# Fitting a nanobody to a PTS EIIA domain

This site on a PTS EIIA type-1 domain-containing protein from Oscillospiraceae sets nonpolar side chains among polar and charged ones. A binder must cover the greasy surface without stranding nearby groups that need water or a hydrogen-bond partner.

Target sequence: MNEKSNQLLSPLSGTVVPLEQVSDPVFSTNILGRGFAIKPESGKLCSPAECIVESISDTKHAYVLKTKQGLEMLIHVGLETVYLKGKPFNCAVKSGDKVKAGDLICEIDLDMIKEAGADTIVPITFPKIPGDSKIEINYGKVKTGDEVMYIEEKKKLPDFKILKKLGIK

Starting nanobody: EVQLVESGGGLVQPGGSLRLSCVGSGRTAYIIAWGWYRQAPGQEPEFLARIDFLDRTKYADSVKGRFTISRDLAKSTVYLQMDYLKPEDTAVYYCNAETPLEPYPAWGQGTQVTVSS

Predicted complex (target, then binder):
């Protein structure tokens, strides 16, 4: 099972870019975790893995998903789109739903977001990944369902206090 | 969802000091800013202080130099140090927390501060 830990598929068709390119410092500074962003070409947001839908914002612009392996992610559709009060978003899921990789989460009206003067970019962040975990991201053009991110599992070191108590160095 | 609980209020003499605490629980990893407000009876709520995820602070003019906001991220806690208290500082004090998940901040239930000789 370790060979399949935390491989994620692209939830959108578009262009994968580093979080550092997102204009909003809430995302670009990694305060909400490492990850990537997608400049979307289409408005069909799909699940990146087998997940439970942990939370959906009231305005349907943000989603917290948790994979079967326990990896938690935030998918935030657009920048400042909370103020559009849900109008661009046709949500296909409810909190508590189980979804498979590729299942539809939300249909996004990209033109409505652009007409409101908001950025359509979609940050995808992982607030609970340990900082020393290795993450590999496939930047560039993607279609929904292409492999986009892999997180390597790391071995836990023994508790140093326990080792010191036992005289092991 | 984020839940907030304020504490540290009470009765204090003019010129005295209090330190308020606000402890967060739930989805605290998503908090991008913390704030303090107060409301006296019959008055509109008043902004006091805000600290964001970059430790940038903002204060209302009425409390600059007397109040200091700070935080301890490991404890999911924000503080308001209040010095040189005056009777007009008497109010219920509320903390809030902002996340990108919600259009409106989460609010605590408030703690009473009374400044009286």
């Amino acid at each position: 099972m370790n060979e399949k830990s935390n491989q994620l598929l692209s939830p959108l068709s578009g262009t994968v870019v580093p979080l550092e390119q997102v204009s909003d410092p809430v995302f670009s500074t990694n305060i909400l975790g490492r990850g990537f962003a997608i400049k979307p070409e289409s408005g069909k947001l799909c699940s990146p893995a087998e997940c439970i839908v942990e939370s959906i914002s009231d305005t349907k612009h943000a989603y917290v998903l948790k994979t079967k392996q326990g990896l938690e992610m935030l998918i935030h559709v657009g920048l400042e789109t909370v103020y559009l009060k849900g109008k661009p978003f046709n949500c296909a899921v409810k909190s508590g739903d189980k979804v498979k990789a590729g299942d539809l989460i939300c249909e996004i009206d990209l033109d409505m977001i652009k007409e409101a003067g908001a950025d359509t970019i979609v940050p995808i962040t992982f607030p609970k990944i340990p900082g020393d975990s290795k993450i590999e991201i496939n930047y560039g053009k993607v279609k929904t369902g292409d492999e986009v991110m892999y997180i390597e599992e790391k071995k836990k070191l023994p508790d140093f206090k326990i080792l010191k108590k036992l005289g092991i160095k | 969802e984020v839940q907030l609980v304020e504490s540290g209020g009470g009765l204090v003499q003019p010129g005295g000091s209090l330190r308020l605490s606000c402890v967060g629980s739930g989805r605290t990893a998503y908090i991008i800013a913390w704030g303090w407000y107060r409301q006296a009876p019959g008055q509109e709520p008043e902004f006091l202080a805000r600290i964001d995820f970059l430790d940038r602070t903002k204060y209302a003019d009425s409390v600059k130099g007397r109040f200091t906001i700070s935080r301890d991220l490991a404890k999911s806690t924000v503080y308001l140090q209040m010095d040189y208290l005056k009777p007009e500082d008497t109010a219920v004090y509320y903390c809030n927390a902002e996340t990108p998940l919600e259009p409106y901040p989460a609010w605590g239930q408030g703690t009473q501060v009374t400044v009286s000789s």

All structures and binding outcomes here are computed, not measured in the lab. Numbering is sequential along each chain, not by an antibody scheme. Mutations are always in the binder, and each variant is made from and compared with the running best, initially the starting nanobody.

## 1. Y30F/L54I

Should you prioritize Y30F/L54I when choosing binders to make? No; predicted binding falls. In CDR1, the binder's Y30 packs against target L74 and P127 and hydrogen-bonds to target E72, while its CDR2 residue L54 has no steady contact. The variant cannot be placed confidently. Losing the tyrosine hydroxyl is a plausible cause, though the two mutations are not separated.

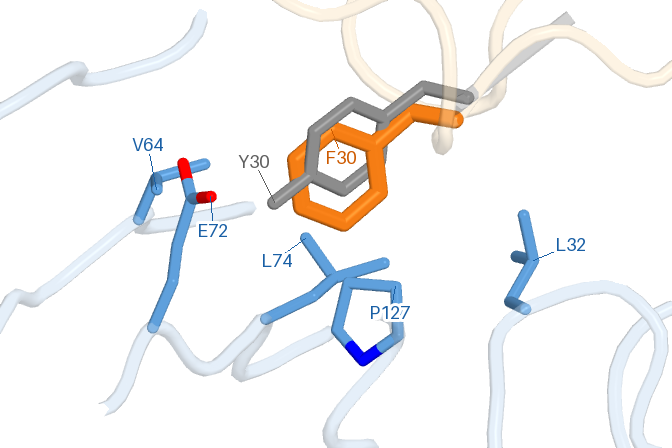
Y30F near target E72, L74 and P127, with the old side chain gray, the new one orange and target residues blue. Each close-up shows one of several predicted models, with close polar atoms joined by dashes; the text goes by what most predictions agree on, which may be fewer bonds.

## 2. Y30M/F53V/P100T/L101I

What verdict would you give Y30M/F53V/P100T/L101I? Unfavourable; computed binding goes down. Besides Y30, this replaces CDR2's F53, which covers target P25, V26 and I31, and two CDR3 residues. Of these, P100 packs against target L32 and hydrogen-bonds through its backbone to target H61, while L101 touches target V64. No reliable pose emerges to show which change matters.

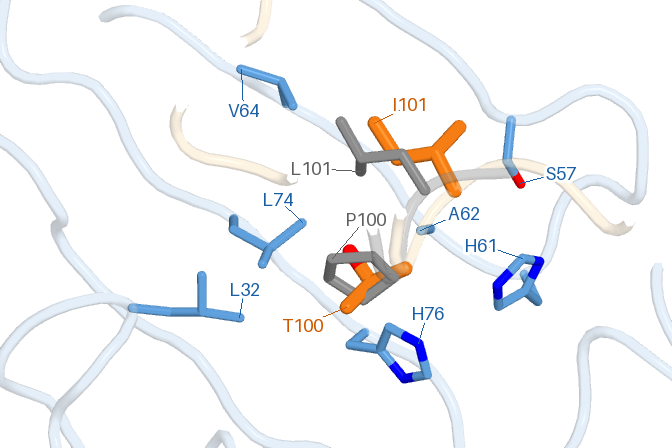
L101I and P100T near target L32, H61 and V64.

## 3. R27M/I32L/F53H/P100N

Is R27M/I32L/F53H/P100N a help, a hindrance or neither? A predicted hindrance. In CDR1, methionine cannot reproduce R27's hydrogen bond to target S55, and leucine reshapes I32, which rests on target V26. The other two mutations put polar groups where nonpolar rings pack. Any could contribute, as the variant's placement is uncertain.

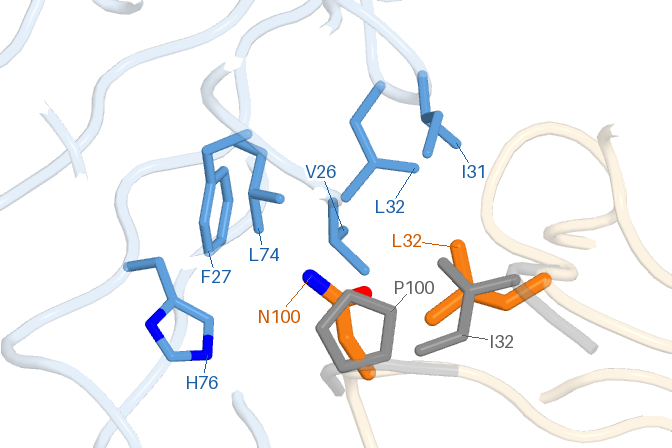
P100N and I32L near target V26, F27 and L32.

## 4. F53V/E102H

Is binding enhanced by F53V/E102H? No, it is predicted to diminish, and no dependable pose is found. Replacing CDR3's E102 removes a like charge near target D58, which ought to be welcome. Valine, however, probably covers less of target P25, V26 and I31 than phenylalanine does. Neither mutation is tested alone.

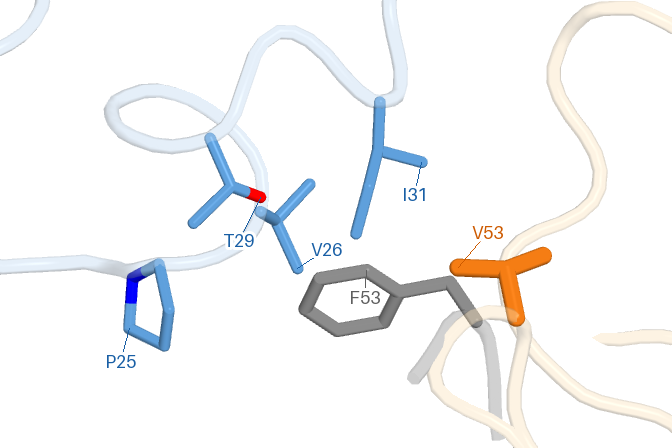
F53V near target P25, V26 and I31.

## 5. I32M

Does I32M deserve priority? No; expected binding drops. This lone mutation exchanges the branched isoleucine against target V26 for a longer, more flexible chain, and the docking becomes uncertain. Both residues are nonpolar, so shape seems to matter here.

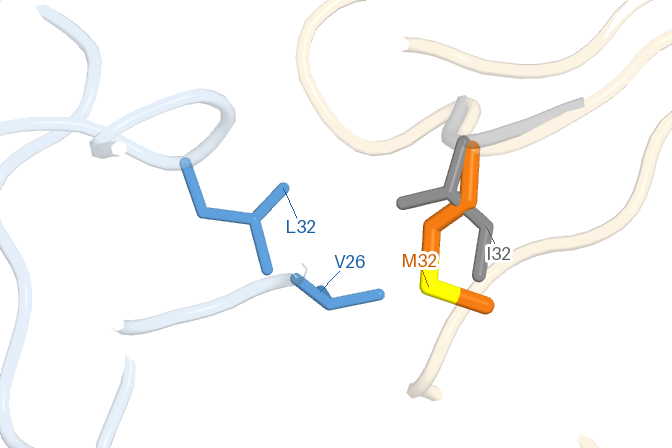
I32M near target V26 and L32.

## 6. Y30Q

What is the verdict on Y30Q? Unfavourable; modelled binding declines, with no trustworthy pose. Glutamine could in principle hydrogen-bond to target E72, but it has no ring to lay against target L74 and P127. A polar tip alone appears insufficient.

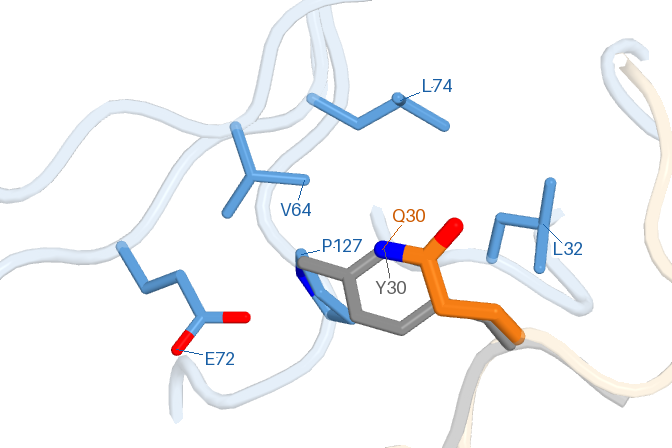
Y30Q laid onto the earlier design's pose, near target E72, L74 and P127.

## 7. P103L

Does P103L help, hinder or do neither? It helps in the prediction and becomes the running best. Proline at this CDR3 position touches target V82; leucine keeps that contact and also reaches target Y83. The longer nonpolar side chain probably buries more surface.

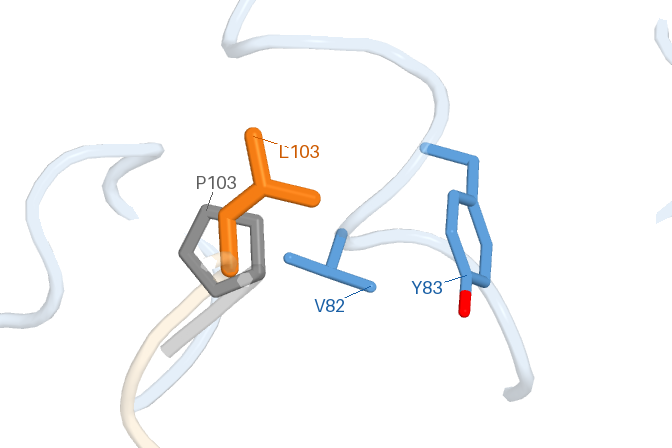
P103L near target V82 and Y83.

## 8. R27T/P100G

Does R27T/P100G enhance binding? No, predicted binding is greatly diminished. In the running best, the binder's R27 forms a salt bridge with target E54, which threonine cannot make. Glycine removes the ring against target L32 and may loosen CDR3. Without a credible pose, these effects cannot be disentangled.

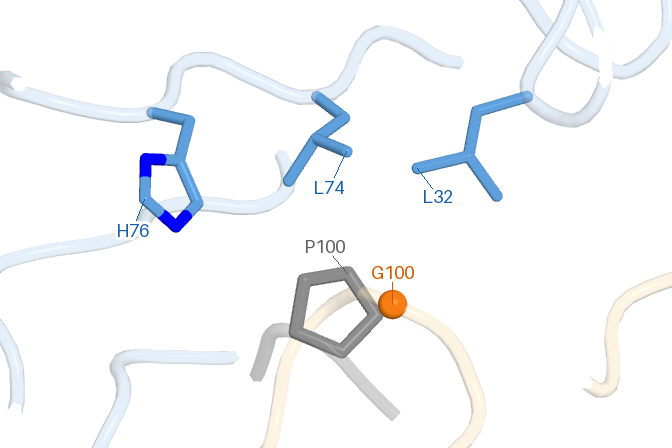
P100G near target L32, L74 and H76.

## 9. A29L/D55G/L103P/Y104N

Should A29L/D55G/L103P/Y104N be high on your list? No; computed binding falls. The binder's A29 only grazes the target, whereas leucine there packs against target P127 and K128. Binder positions 55 and 104 make no steady contact before or after. Restoring P103 gives up target Y83 and undoes the previous gain, which may outweigh the new CDR1 packing.

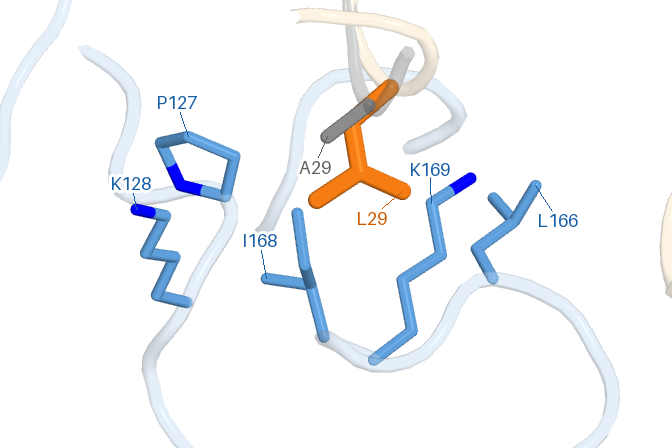
A29L near target P127 and K128.

## 10. Y30R/F53Y

How would you judge Y30R/F53Y? Strongly unfavourable; predicted binding plunges, and the pose is unresolved. Arginine might pair with target E72, but it replaces a ring that now also packs against target V64. Tyrosine adds a hydroxyl by the nonpolar target P25, V26 and I31. Either change may bring too much polarity to a greasy surface.

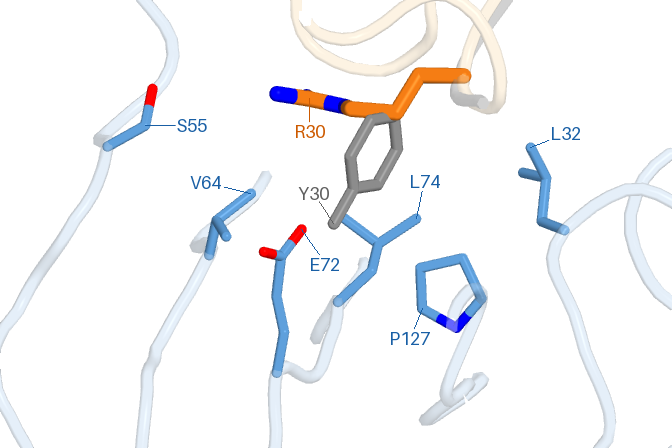
Y30R laid onto the earlier design's pose, near target V64, E72, L74 and P127.

## 11. R27P/L54F/P100L/L101S

Is R27P/L54F/P100L/L101S a help or a hindrance? A large hindrance, as modelled. Proline forfeits the salt bridge to target E54, and phenylalanine enlarges a residue that just brushes target T29. The CDR3 mutations alter the side chains facing target L32 and V64. The binder finds no convincing position, so no single cause stands out.

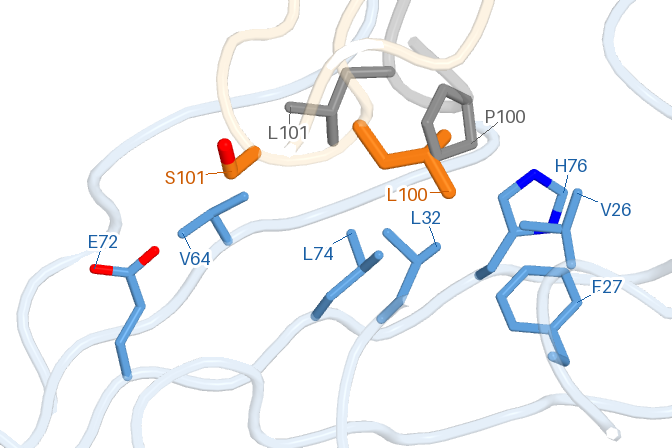
P100L and L101S near target L32, V64 and L74.

## 12. I32L/F53L/L101I/L103H

Is binding improved by I32L/F53L/L101I/L103H? No, it is expected to weaken sharply, and no firm pose results. Three swaps stay nonpolar but change the shapes offered to target V26, I31 and V64. The fourth puts a more polar histidine where leucine meets target V82 and Y83. Conservative-looking swaps may add up to a poor fit.

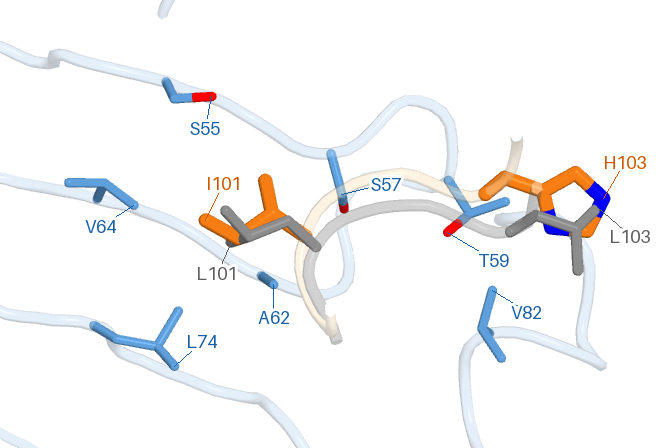
L101I and L103H near target V64, L74 and V82.

## 13. R27E/Y30R/P100R/L101H

Would you prioritize R27E/Y30R/P100R/L101H? No; predicted binding falls steeply. Glutamate replaces the partner of target E54 with a like charge, and three packing residues become charged or polar. Burying such groups near target L32, V64 and L74 is probably costly, though there is no reliable complex to inspect.

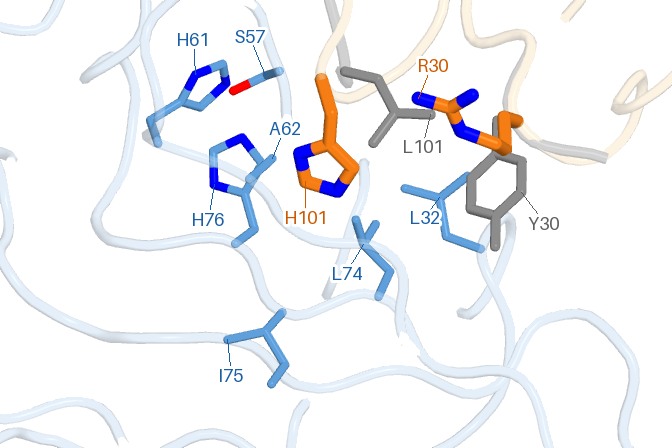
L101H and Y30R laid onto the earlier design's pose, near target L32, H61 and L74.

## 14. R27D/T28F/P100V/P105G

What verdict does R27D/T28F/P100V/P105G earn? Favourable; computed binding rises, making this the running best. The binder's D27 trades the salt bridge with target E54 for one with target K128, despite lying near the acidic target E72. Its V100 loses the backbone bond to target H61 but packs against target F27 and L74 as well as L32.

Binder positions 28 and 105 still lack steady contacts. Elsewhere, binder A29, L101 and E102 gain packing against target P127, A62 and D58, respectively. Fuller nonpolar contact and the new charge pair are both plausible contributors, but neither is isolated.

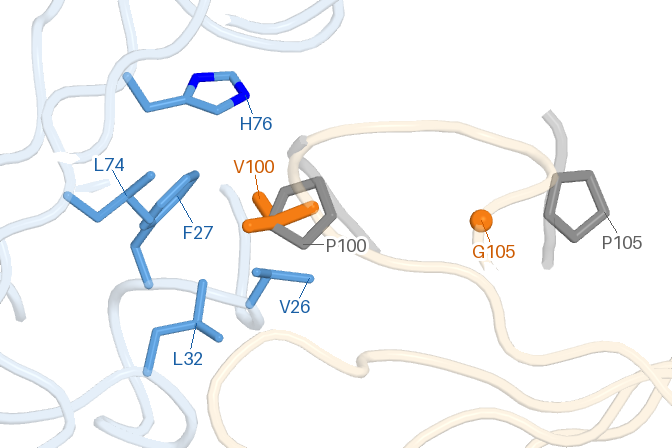
P100V and P105G, shown with target F27, L32 and L74.

## 15. Y30F/L101I

Would Y30F/L101I help or hinder? It is predicted to hinder greatly, leaving the pose in doubt. Phenylalanine cannot hydrogen-bond to target E72, and isoleucine moves the branch point of the side chain against target A62 and V64. This second setback involving Y30F suggests that the hydroxyl matters, although again another mutation accompanies it.

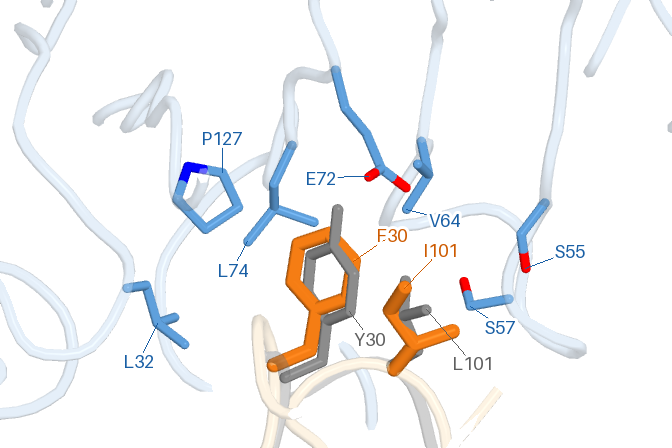
Y30F and L101I near target V64, E72 and L74.

## 16. D27R/F28T/V100P/L103R

Does D27R/F28T/V100P/L103R strengthen binding? No, modelled binding is diminished. The restored R27 forms salt bridges with target E54 and E72 instead of K128, while T28 makes no steady contact. P100 regains the backbone bond to target H61 but loses target F27, and R103 gives up target V82 and Y83. Binder A29 and E102 also lose contacts. The added polar bonds apparently fail to repay the lost packing.

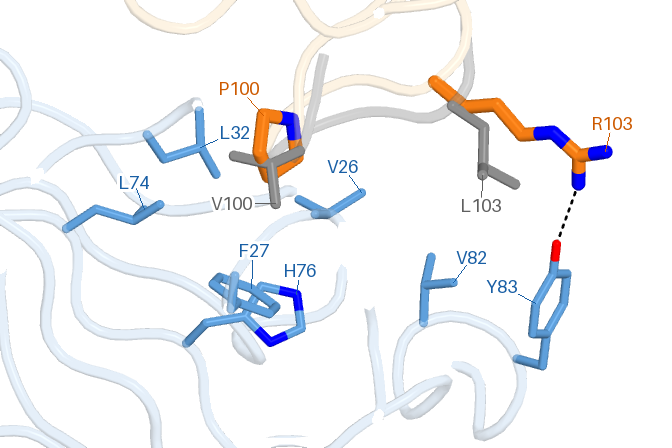
V100P and L103R near target F27, L32, V82 and Y83.

## 17. L101A/E102G

Should L101A/E102G be prioritized? Yes; predicted binding rises, and both mutations are kept. Alanine touches target H61 in place of leucine's contacts with A62 and V64. Glycine gives up glutamate's packing against target S57 and D58 and its hydrogen bond to the D58 backbone, but also removes the like charge beside that residue.

The pose shifts: binder L103 leaves target V82 for S55 and S57, and binder Y104 reaches target S55. Smaller side chains and less repulsion may let CDR3 settle differently, though the credit belongs to the pair.

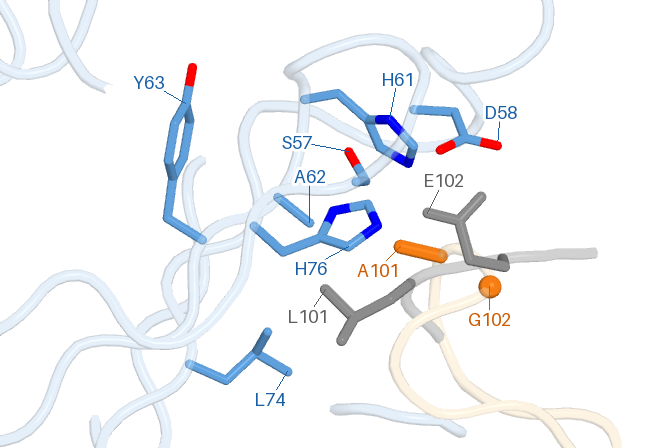
L101A and E102G near target S57, D58 and H61.

## What this target wants from a binder

The overall best design is variant 17, carrying R27D/T28F/P100V/L101A/E102G/P103L/P105G. It has a confidently modelled interface and is predicted to bind far better than the start.

Final nanobody: EVQLVESGGGLVQPGGSLRLSCVGSGDFAYIIAWGWYRQAPGQEPEFLARIDFLDRTKYADSVKGRFTISRDLAKSTVYLQMDYLKPEDTAVYYCNAETVAGLYGAWGQGTQVTVSS

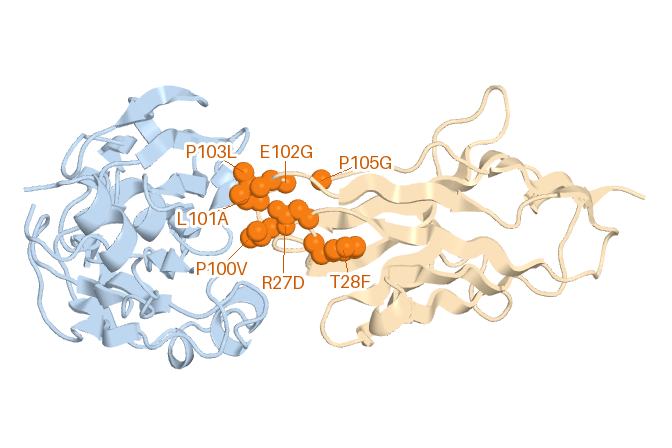
The final complex, with the target pale blue, the binder pale orange and side chains that differ from the start as orange spheres.

In CDR1, the predictions favor Y30, whose ring packs against target V64, L74 and P127 while its hydroxyl bonds to target E72, and the branched I32 against target V26. Binder D27 and A29 both meet target K128, through a salt bridge and packing, respectively. In CDR2, they favor the nonpolar ring of F53 over target P25, V26 and I31, with binder L54 also touching P25.

In CDR3, they favor a compact nonpolar residue at 100 against target L32 and L74, a small pair such as A101 and G102 by target H61, and leucine at 103. That leucine ends up along target S55, I56 and S57, with binder Y104 also on S55.

The predictions argue against replacing binder Y30, I32 or F53, putting charged or polar side chains at 100 or 103, and perhaps keeping an acid beside target D58. Most of these preferences come from combined mutations; only Y30Q, I32M and P103L are tested alone.